# Mutating a nanobody against a Streptomyces DUF6303 family protein

Our target is a DUF6303 family protein from Streptomyces, or possibly one domain of it: MTYEARMVTRFTGLWSLYIVTDSQWVSDWPAFDFARASAPNWAERMEALASLGYEPVNPEADWEWLELSEPDDYRVRLLARFPVQPLTSGAES

Our starting nanobody, numbered sequentially along the chain: QVQLVESGGGLVQPRGSLRLSCAASGFTLDPFYMSWYRQAPGKEREMVSTILLIIGITNYSDSVKGRFTISRDNAKNTVYLHMNSLKPEDTAVYYCNAKSSYYNPWGQGTQVTVSS

The two are predicted to dock like this:
């Protein structure tokens, strides 16, 4: 099952990550708080995903970066998205 | 140390409106989600609405879609539930809940009573 990880700055400018899953309730979507203003590097992103129980679908692929503009907020925010899948445990890892 | 306080409940006539508030008190609470639940007498607590505070995505139960709106005040750690077109079946104690890295606190609840 393929899901999508999204990494985005909060209004404070600090980075967070969440995973869009098939749950109807967003409160069931896993989330992780990097709690800093600098964008996480590849290893930090992978550690966050693993802590949530996820891994890349394609570990050689790049994250897709998007600019977000809100009508009520004149700041441009950055969002990155990336296909992920549940970690496989045991011999496959 | 971290507390959620609901307010804004009361008695209202059918098709009336109320706005509930859920304010975080204490130090530093930066939740991923805030949610409203309700519990009517003799029924199990059910989720009503939730908001992903990271980016502002919202959800609603089928029973309240189109009538209730969850929103946030970015300047305060406060989330609102705007309830319109209220029905007697909306009568319940409404609770807010937050989910963060470290704490998942609940409020003590606020009573909403819609007369029949």
């Amino acid at each position: 099952m393929t899901y999508e990880a999204r990494m985005v700055t909060r209004f404070t400018g600090l980075w967070s990550l969440y995973i869009v899953t098939d749950s109807q309730w967003v409160s069931d979507w896993p989330a992780f708080d990097f709690a800093r203003a600098s964008a996480p590097n590849w290893a930090e992103r992978m550690e966050a995903l693993a802590s949530l129980g996820y891994e890349p679908v394609n570990p050689e692929a790049d994250w897709e970066w998007l600019e977000l503009s809100e009508p009520d907020d004149y700041r441009v925010r950055l969002l990155a998205r990336f296909p992920v899948q549940p970690l496989t445990s045991g011999a496959e890892s | 140390q971290v507390q959620l306080v609901e307010s804004g409940g009361g008695l209202v006539q059918p098709r009336g409106s109320l706005r509930l508030s859920c304010a975080a008190s204490g130090f530093t609470l930066d939740p991923f989600y805030m949610s409203w639940y309700r519990q009517a007498p003799g029924k199990e607590r059910e989720m009503v609405s939730t908001i992903l505070l990271i980016i502002g995505i919202t959800n609603y139960s089928d029973s309240v879609k189109g009538r209730f709106t969850i929103s946030r005040d970015n300047a305060k750690n406060t989330v609102y539930l705007h309830m319109n077109s209220l029905k007697p079946e909306d009568t319940a104690v409404y609770y807010c809940n937050a989910k963060s890295s470290y704490y998942n606190p609940w409020g003590q609840g606020t009573q909403v009573t819609v007369s029949s």

Every structure and binding outcome here is computed, and none is measured.

1. We begin with F32H/I54S. In CDR1, binder F32 lies against target A31, F32 and D33. In CDR2, I54 touches target S16 and Y18 and makes a backbone hydrogen bond to R77. Predicted affinity improves, so this variant becomes the reference, the best design so far and the one we build on. H32 keeps the same neighbours, while S54 keeps the backbone bond and now meets target R10. More polar side chains may suit these charged surroundings, but we cannot credit either mutation alone.

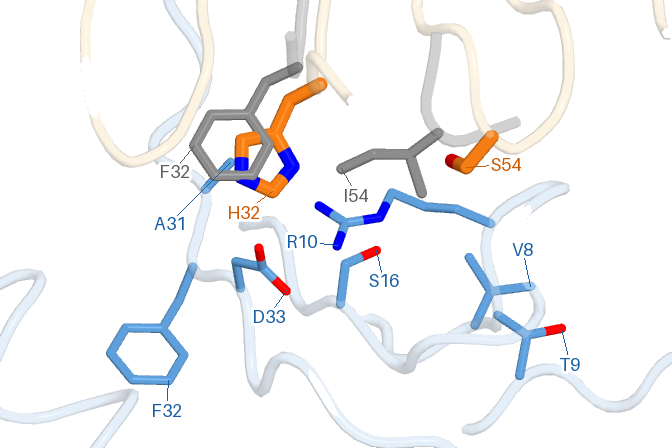
F32H/I54S with target R10, S16, A31, F32 and D33, showing old side chains in gray, new ones in orange and target residues in blue. Dashes in these pictures mark polar contacts in a single prediction; the description keeps to bonds found in a majority of the models.

2. Y33F removes a hydroxyl from CDR1. The tyrosine rests on target V26, S27 and W29 and hydrogen-bonds to the backbones of V26 and W29. Carrying Y33F, the modelled complex appears more stable, and we adopt it as the reference. The phenylalanine retains those neighbours and adds target A31. Perhaps the hydroxyl's bonds do not repay the cost of taking it out of water.

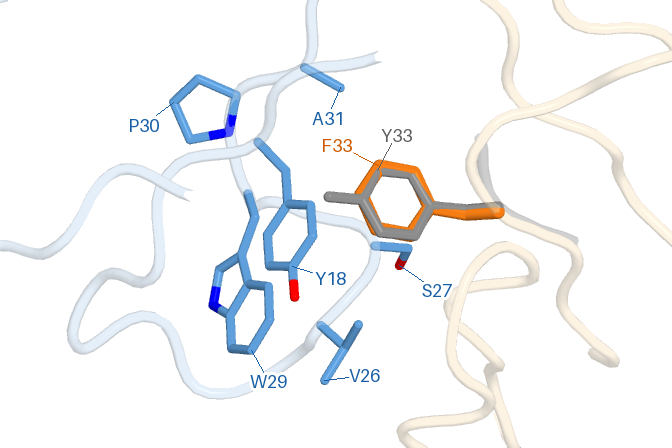
Y33F among target V26, S27, W29 and A31.

3. Y102K replaces a CDR3 tyrosine that touches and hydrogen-bonds to target D33. The predicted association seems to hold, and the reference stays. The lysine finds no lasting partner on the target. So the tyrosine's contact looks dispensable, and a positive charge near an aspartate does not guarantee a salt bridge.

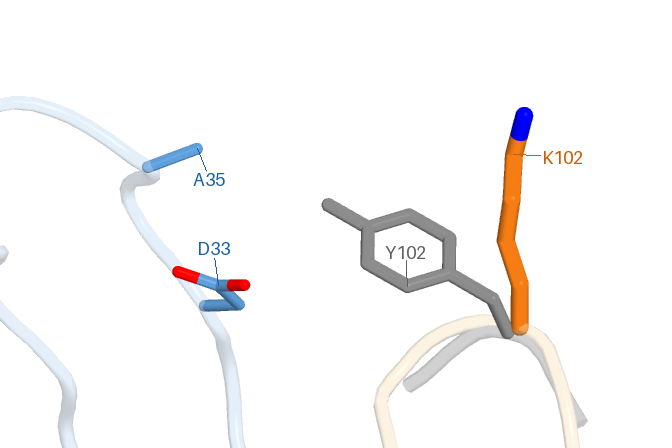
Y102K with target D33 and A35.

4. H32Y enlarges the CDR1 ring lying against target A31, F32 and D33. The computed binding outlook is strongly negative, so we keep histidine. The tyrosine additionally reaches target R10 and S16 and bonds to the backbone of D33, but binder F33 loses contact with target W29 and A31. The longer side chain may gain its contacts at its neighbour's expense.

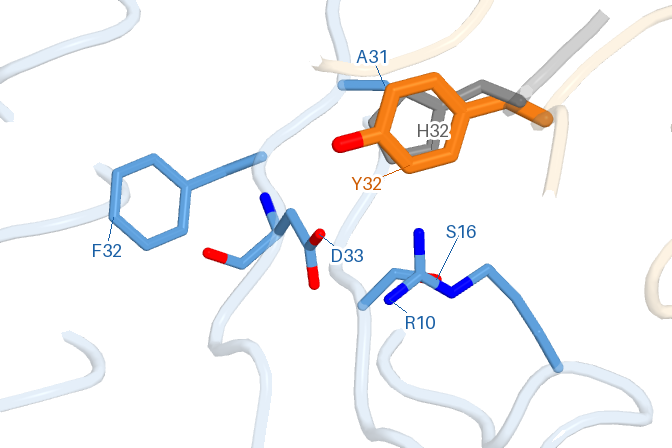
H32Y beside target R10, S16, A31, F32 and D33.

5. L52N/S54L changes CDR2, where L52 sits against target Y18 and W29, and S54 meets target R10 and R77. This binder is predicted to bind far worse than the reference, and we set it aside. N52 only grazes the aromatic patch. L54 spreads over target V8, R10, S16 and Y18, while binder D30 loses its salt bridge to R10. Losing hydrophobic cover at position 52 is a plausible cause, though this trial does not isolate it.

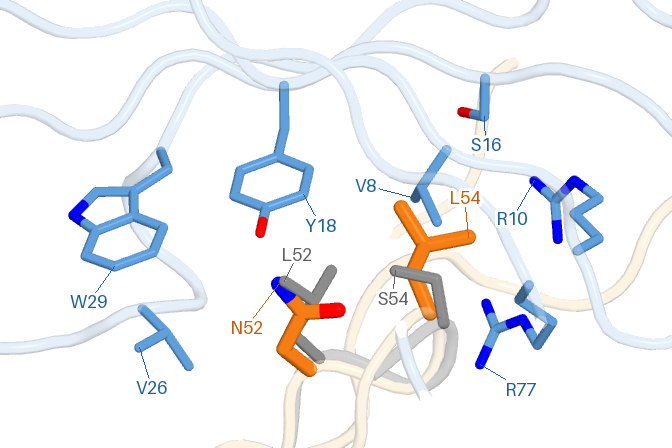
L52N/S54L with target V8, R10, S16, Y18 and W29.

6. In I57Y/K99S, we replace a CDR2 isoleucine touching target W29 and a CDR3 lysine bonded to the backbone of target S27. Predicted affinity is severely compromised, and the reference stands. The variant cannot be placed reliably on the target, so we have no new contacts to interpret. Crowding at position 57, loss of the lysine's bond, or both could be responsible.

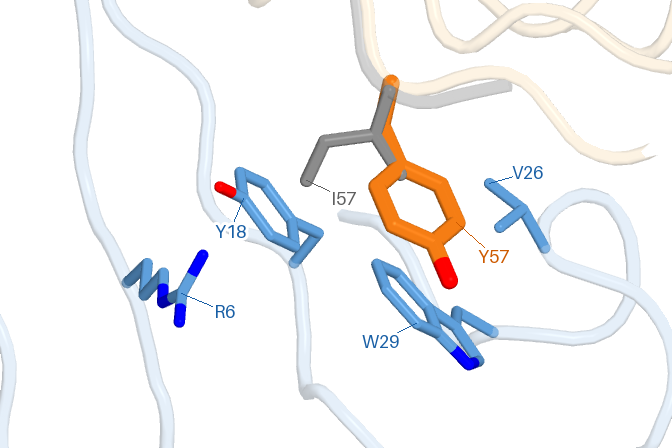
I57Y laid onto the reference's pose, near target R6, Y18, V26 and W29.

7. H32F/S54L puts hydrophobic residues in place of the histidine beside target A31, F32 and D33 and the serine beside target R10. The modelled complex appears about as stable as the reference, which we retain. Binder F32 adds target S16, L54 again covers target V8, R10, S16 and Y18, and binder D30 again loses its salt bridge. Since S54L is tolerated here, L52N becomes the likelier culprit in trial 5, although H32F could be compensating.

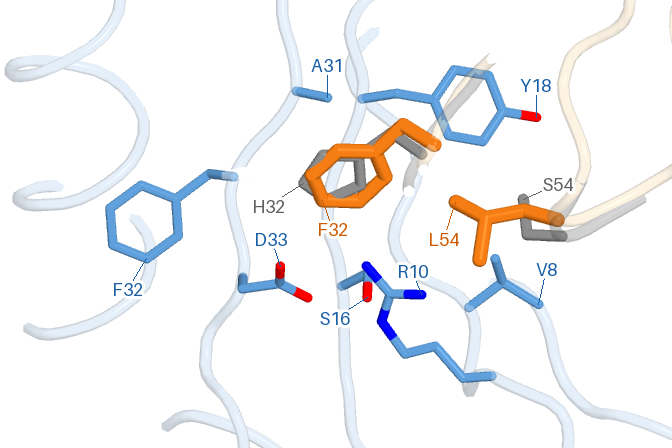
H32F/S54L among target V8, R10, S16, Y18 and D33.

8. D30S shortens a CDR1 residue that touches target R10 and T12, with a salt bridge to the arginine and a hydrogen bond to the threonine. The computed association seems unchanged, and so is our reference. S30 retains only a backbone bond to R10. Meanwhile, binder P31 gains its own backbone bond to R10, and binder L29 settles against target D33 and A35. Either the salt bridge is worth little or these gains offset it.

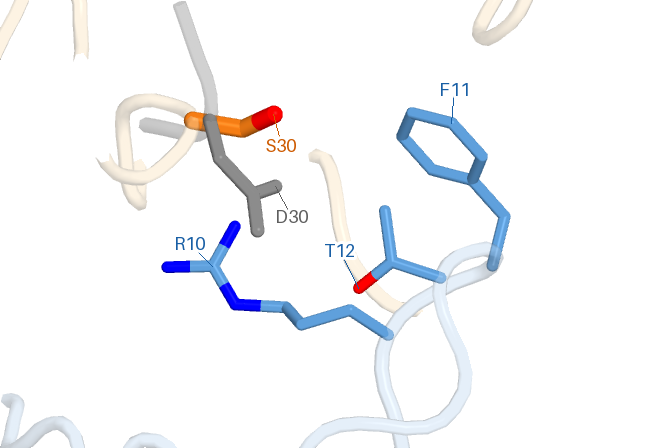
D30S next to target R10, F11 and T12.

9. S54Q lengthens the CDR2 serine that touches target R10 and makes a backbone bond to R77. The predicted binding outlook is negative, and serine stays. Glutamine preserves those interactions, reaches target V8 and hydrogen-bonds to S16. The contacts do not explain the decline, though confining a flexible polar side chain may carry a cost.

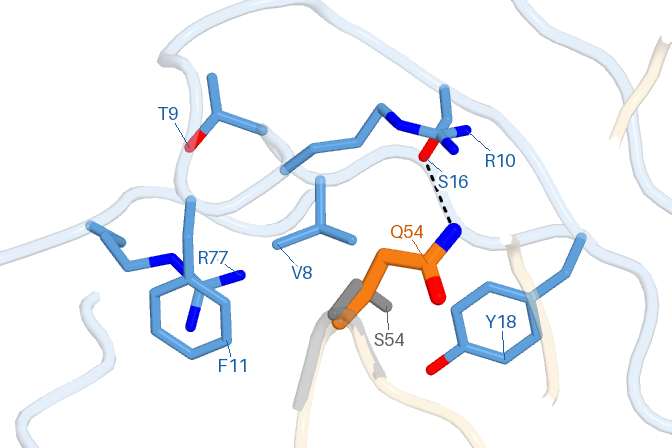
S54Q with target V8, R10, S16 and R77.

10. F33H/L52T/S54D spans CDR1 and CDR2. Binder F33 rests on target V26, S27, W29 and A31, L52 on target Y18 and W29, and S54 on target R10. This binder is expected to bind far worse than the reference, and we drop it. No trustworthy arrangement of the complex emerges. Polar replacements probably match the hydrophobic patch poorly, but we cannot apportion the blame.

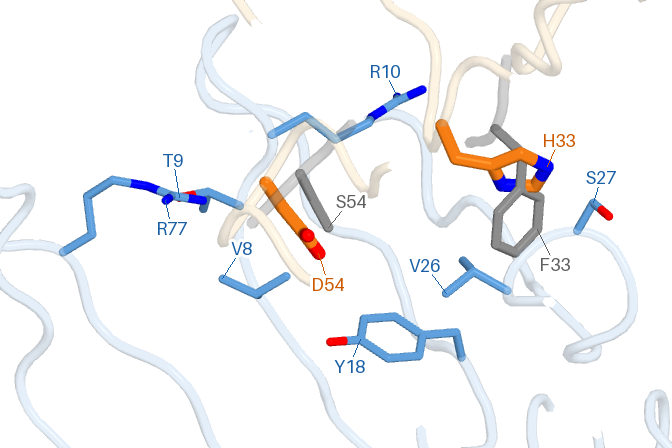
F33H and S54D with target R10, Y18, V26, S27 and R77.

11. S54W puts an indole where the binder's serine meets target R10 and R77. Predicted affinity falls sharply, so the reference stays. The tryptophan stretches across target R10, S16, Y18 and A31. Binder D30 loses its hydrogen bonds to target R10 and T12 and ends up near the like charge of target D33. The bulky ring seems to displace CDR1.

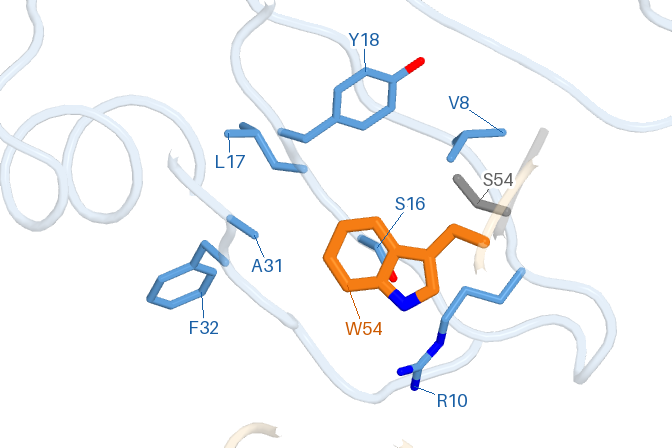
S54W among target R10, S16, Y18 and A31.

12. H32F/F33Y/I55A alters the CDR1 rings, which lie along the target between V26 and D33, and trims a CDR2 isoleucine touching target V8. The modelled complex appears far less stable than the reference, and none of these mutations is kept. Binder F32 adds target R10 and S16, Y33 regains its bonds to the target backbone but covers less surface, and A55 merely brushes target Y18. Trial 2 suggests that the hydroxyl is part of the cost, and lost packing at position 55 may add to it.

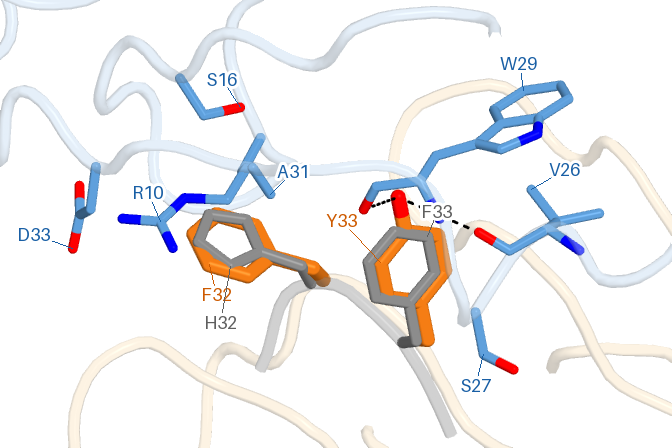
H32F and F33Y with target R10, S16, V26, W29 and D33.

13. F33M exchanges the binder ring resting on target V26, S27, W29 and A31 for a flexible chain. The predicted association deteriorates greatly, and we keep phenylalanine. The variant's position on the target is too uncertain to read contacts from. Because methionine is also hydrophobic, this site probably needs a flat, rigid shape as well.

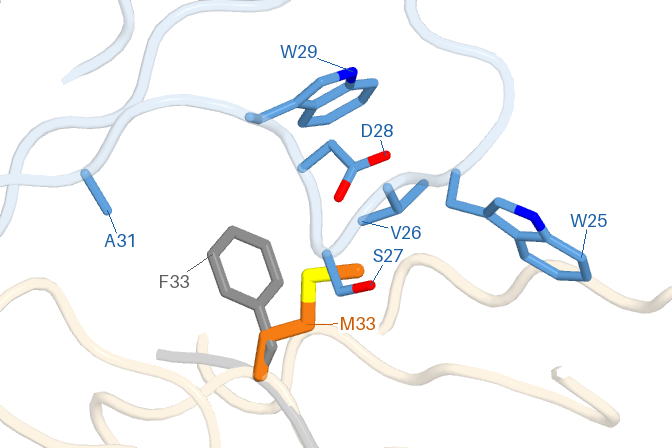
F33M laid onto the reference's pose, beside target V26, S27, W29 and A31.

14. D30P/I55M/T58D changes the aspartate paired with target R10 and T12, the isoleucine on target V8, and a CDR2 threonine with no persistent target contact. The computed binding outlook is positive, and this becomes the reference. P30 gives up the salt bridge but keeps the packing and backbone bond. M55 extends across target V8, Y18, L68 and L79, while D58 only skims target V26. Binder L29 and P31 gain the same contacts as in trial 8. Fuller hydrophobic packing and a stiffer CDR1 are both plausible reasons, and we cannot separate them.

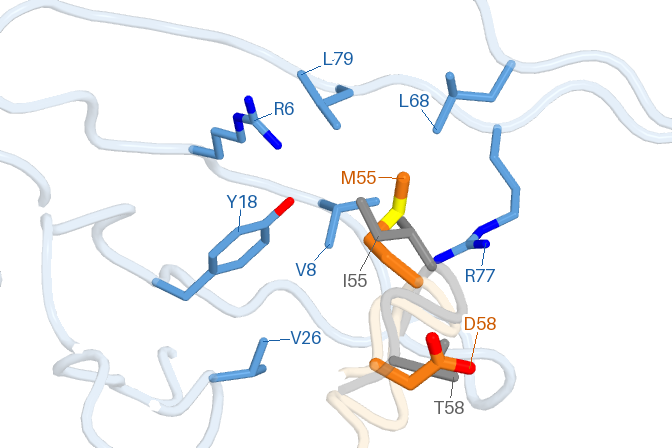
I55M and T58D with target V8, Y18, V26, L68 and L79.

15. N59Y replaces a CDR2 asparagine that leans on target W25 and hydrogen-bonds to the backbones of Q24 and V26. The binder is predicted to bind far worse than the reference, so asparagine stays. We get no dependable binding geometry. A compact amide can both donate and accept hydrogen bonds, and tyrosine probably cannot reproduce them in the same space.

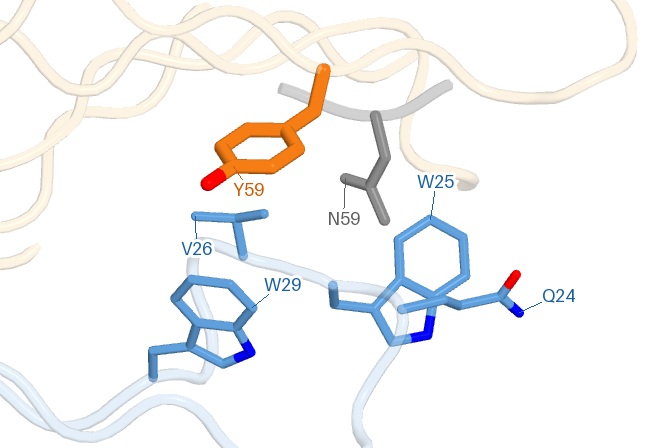
N59Y near target Q24, W25, V26 and W29.

16. L29N/F33Q puts amides into CDR1, where L29 touches target D33 and A35, and F33 covers target V26, S27, W29 and A31. Expected affinity is heavily compromised, and the reference stands. The model gives no reliable placement. Losing the ring would fit trials 10 and 13, but L29N may contribute too.

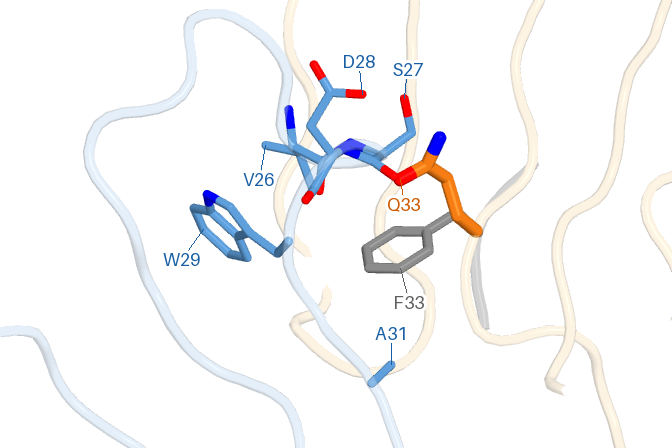
F33Q laid onto the reference's pose, with target V26, S27, W29 and A31.

17. H32E/I57Y replaces the isoleucine on target W29 and the histidine that now hydrogen-bonds to target R10 and D33 while touching target A31 and F32. The modelled complex appears less stable than the reference, and we leave it behind. E32 loses the ring's contacts and brings a negative charge close to target D33. Y57 lies against target Y18 and W29 and bonds to R6. Repulsion is a likely cause, though not an isolated one. Since Y57 can be accommodated here, K99S looks more suspect in trial 6.

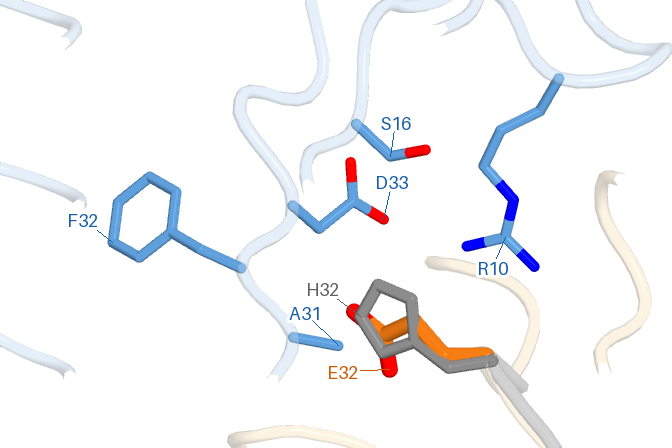
H32E beside target R10, A31, F32 and D33.

The best design overall comes from trial 14. It carries D30P/F32H/Y33F/I54S/I55M/T58D, has a confidently modelled interface, and is predicted to bind far better than our starting nanobody.

Its sequence is: QVQLVESGGGLVQPRGSLRLSCAASGFTLPPHFMSWYRQAPGKEREMVSTILLSMGIDNYSDSVKGRFTISRDNAKNTVYLHMNSLKPEDTAVYYCNAKSSYYNPWGQGTQVTVSS

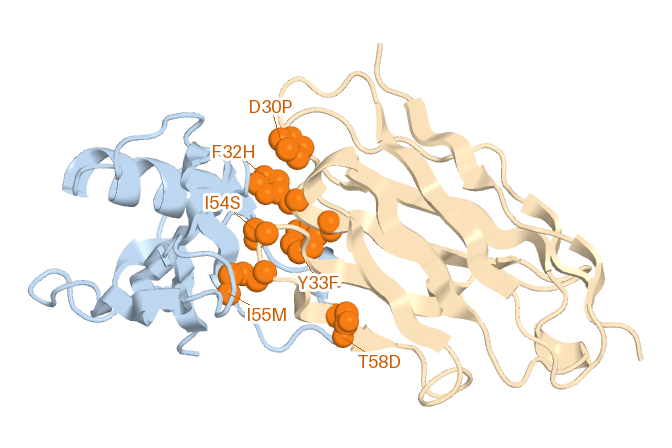
The whole final complex, with the target in pale blue, the binder in pale orange and side chains that differ from the start as orange spheres.

So what does this target want? The predictions favor an interface carried mainly by CDR1 and CDR2. The clearest preference is phenylalanine at binder position 33, against target V26, S27, W29 and A31. Beside it, histidine at 32 suits the space between target R10 and D33, with phenylalanine apparently tolerated. In CDR2, they favor a small serine at 54 and asparagine at 59, bonded to the target backbone.

With less certainty, because the mutations come in groups, they favor leucine at 52 on target Y18, methionine at 55 reaching target L68 and L79, and lysine at 99 bonded to target S27. Binder positions 30 and 102 look more forgiving.

The predictions argue against tyrosine at 32 or 59, probably against an acid at 32, against polar or flexible replacements at 33, and against glutamine or tryptophan at 54. A side chain that touches more of this target can still weaken predicted binding, so check what its neighbours lose.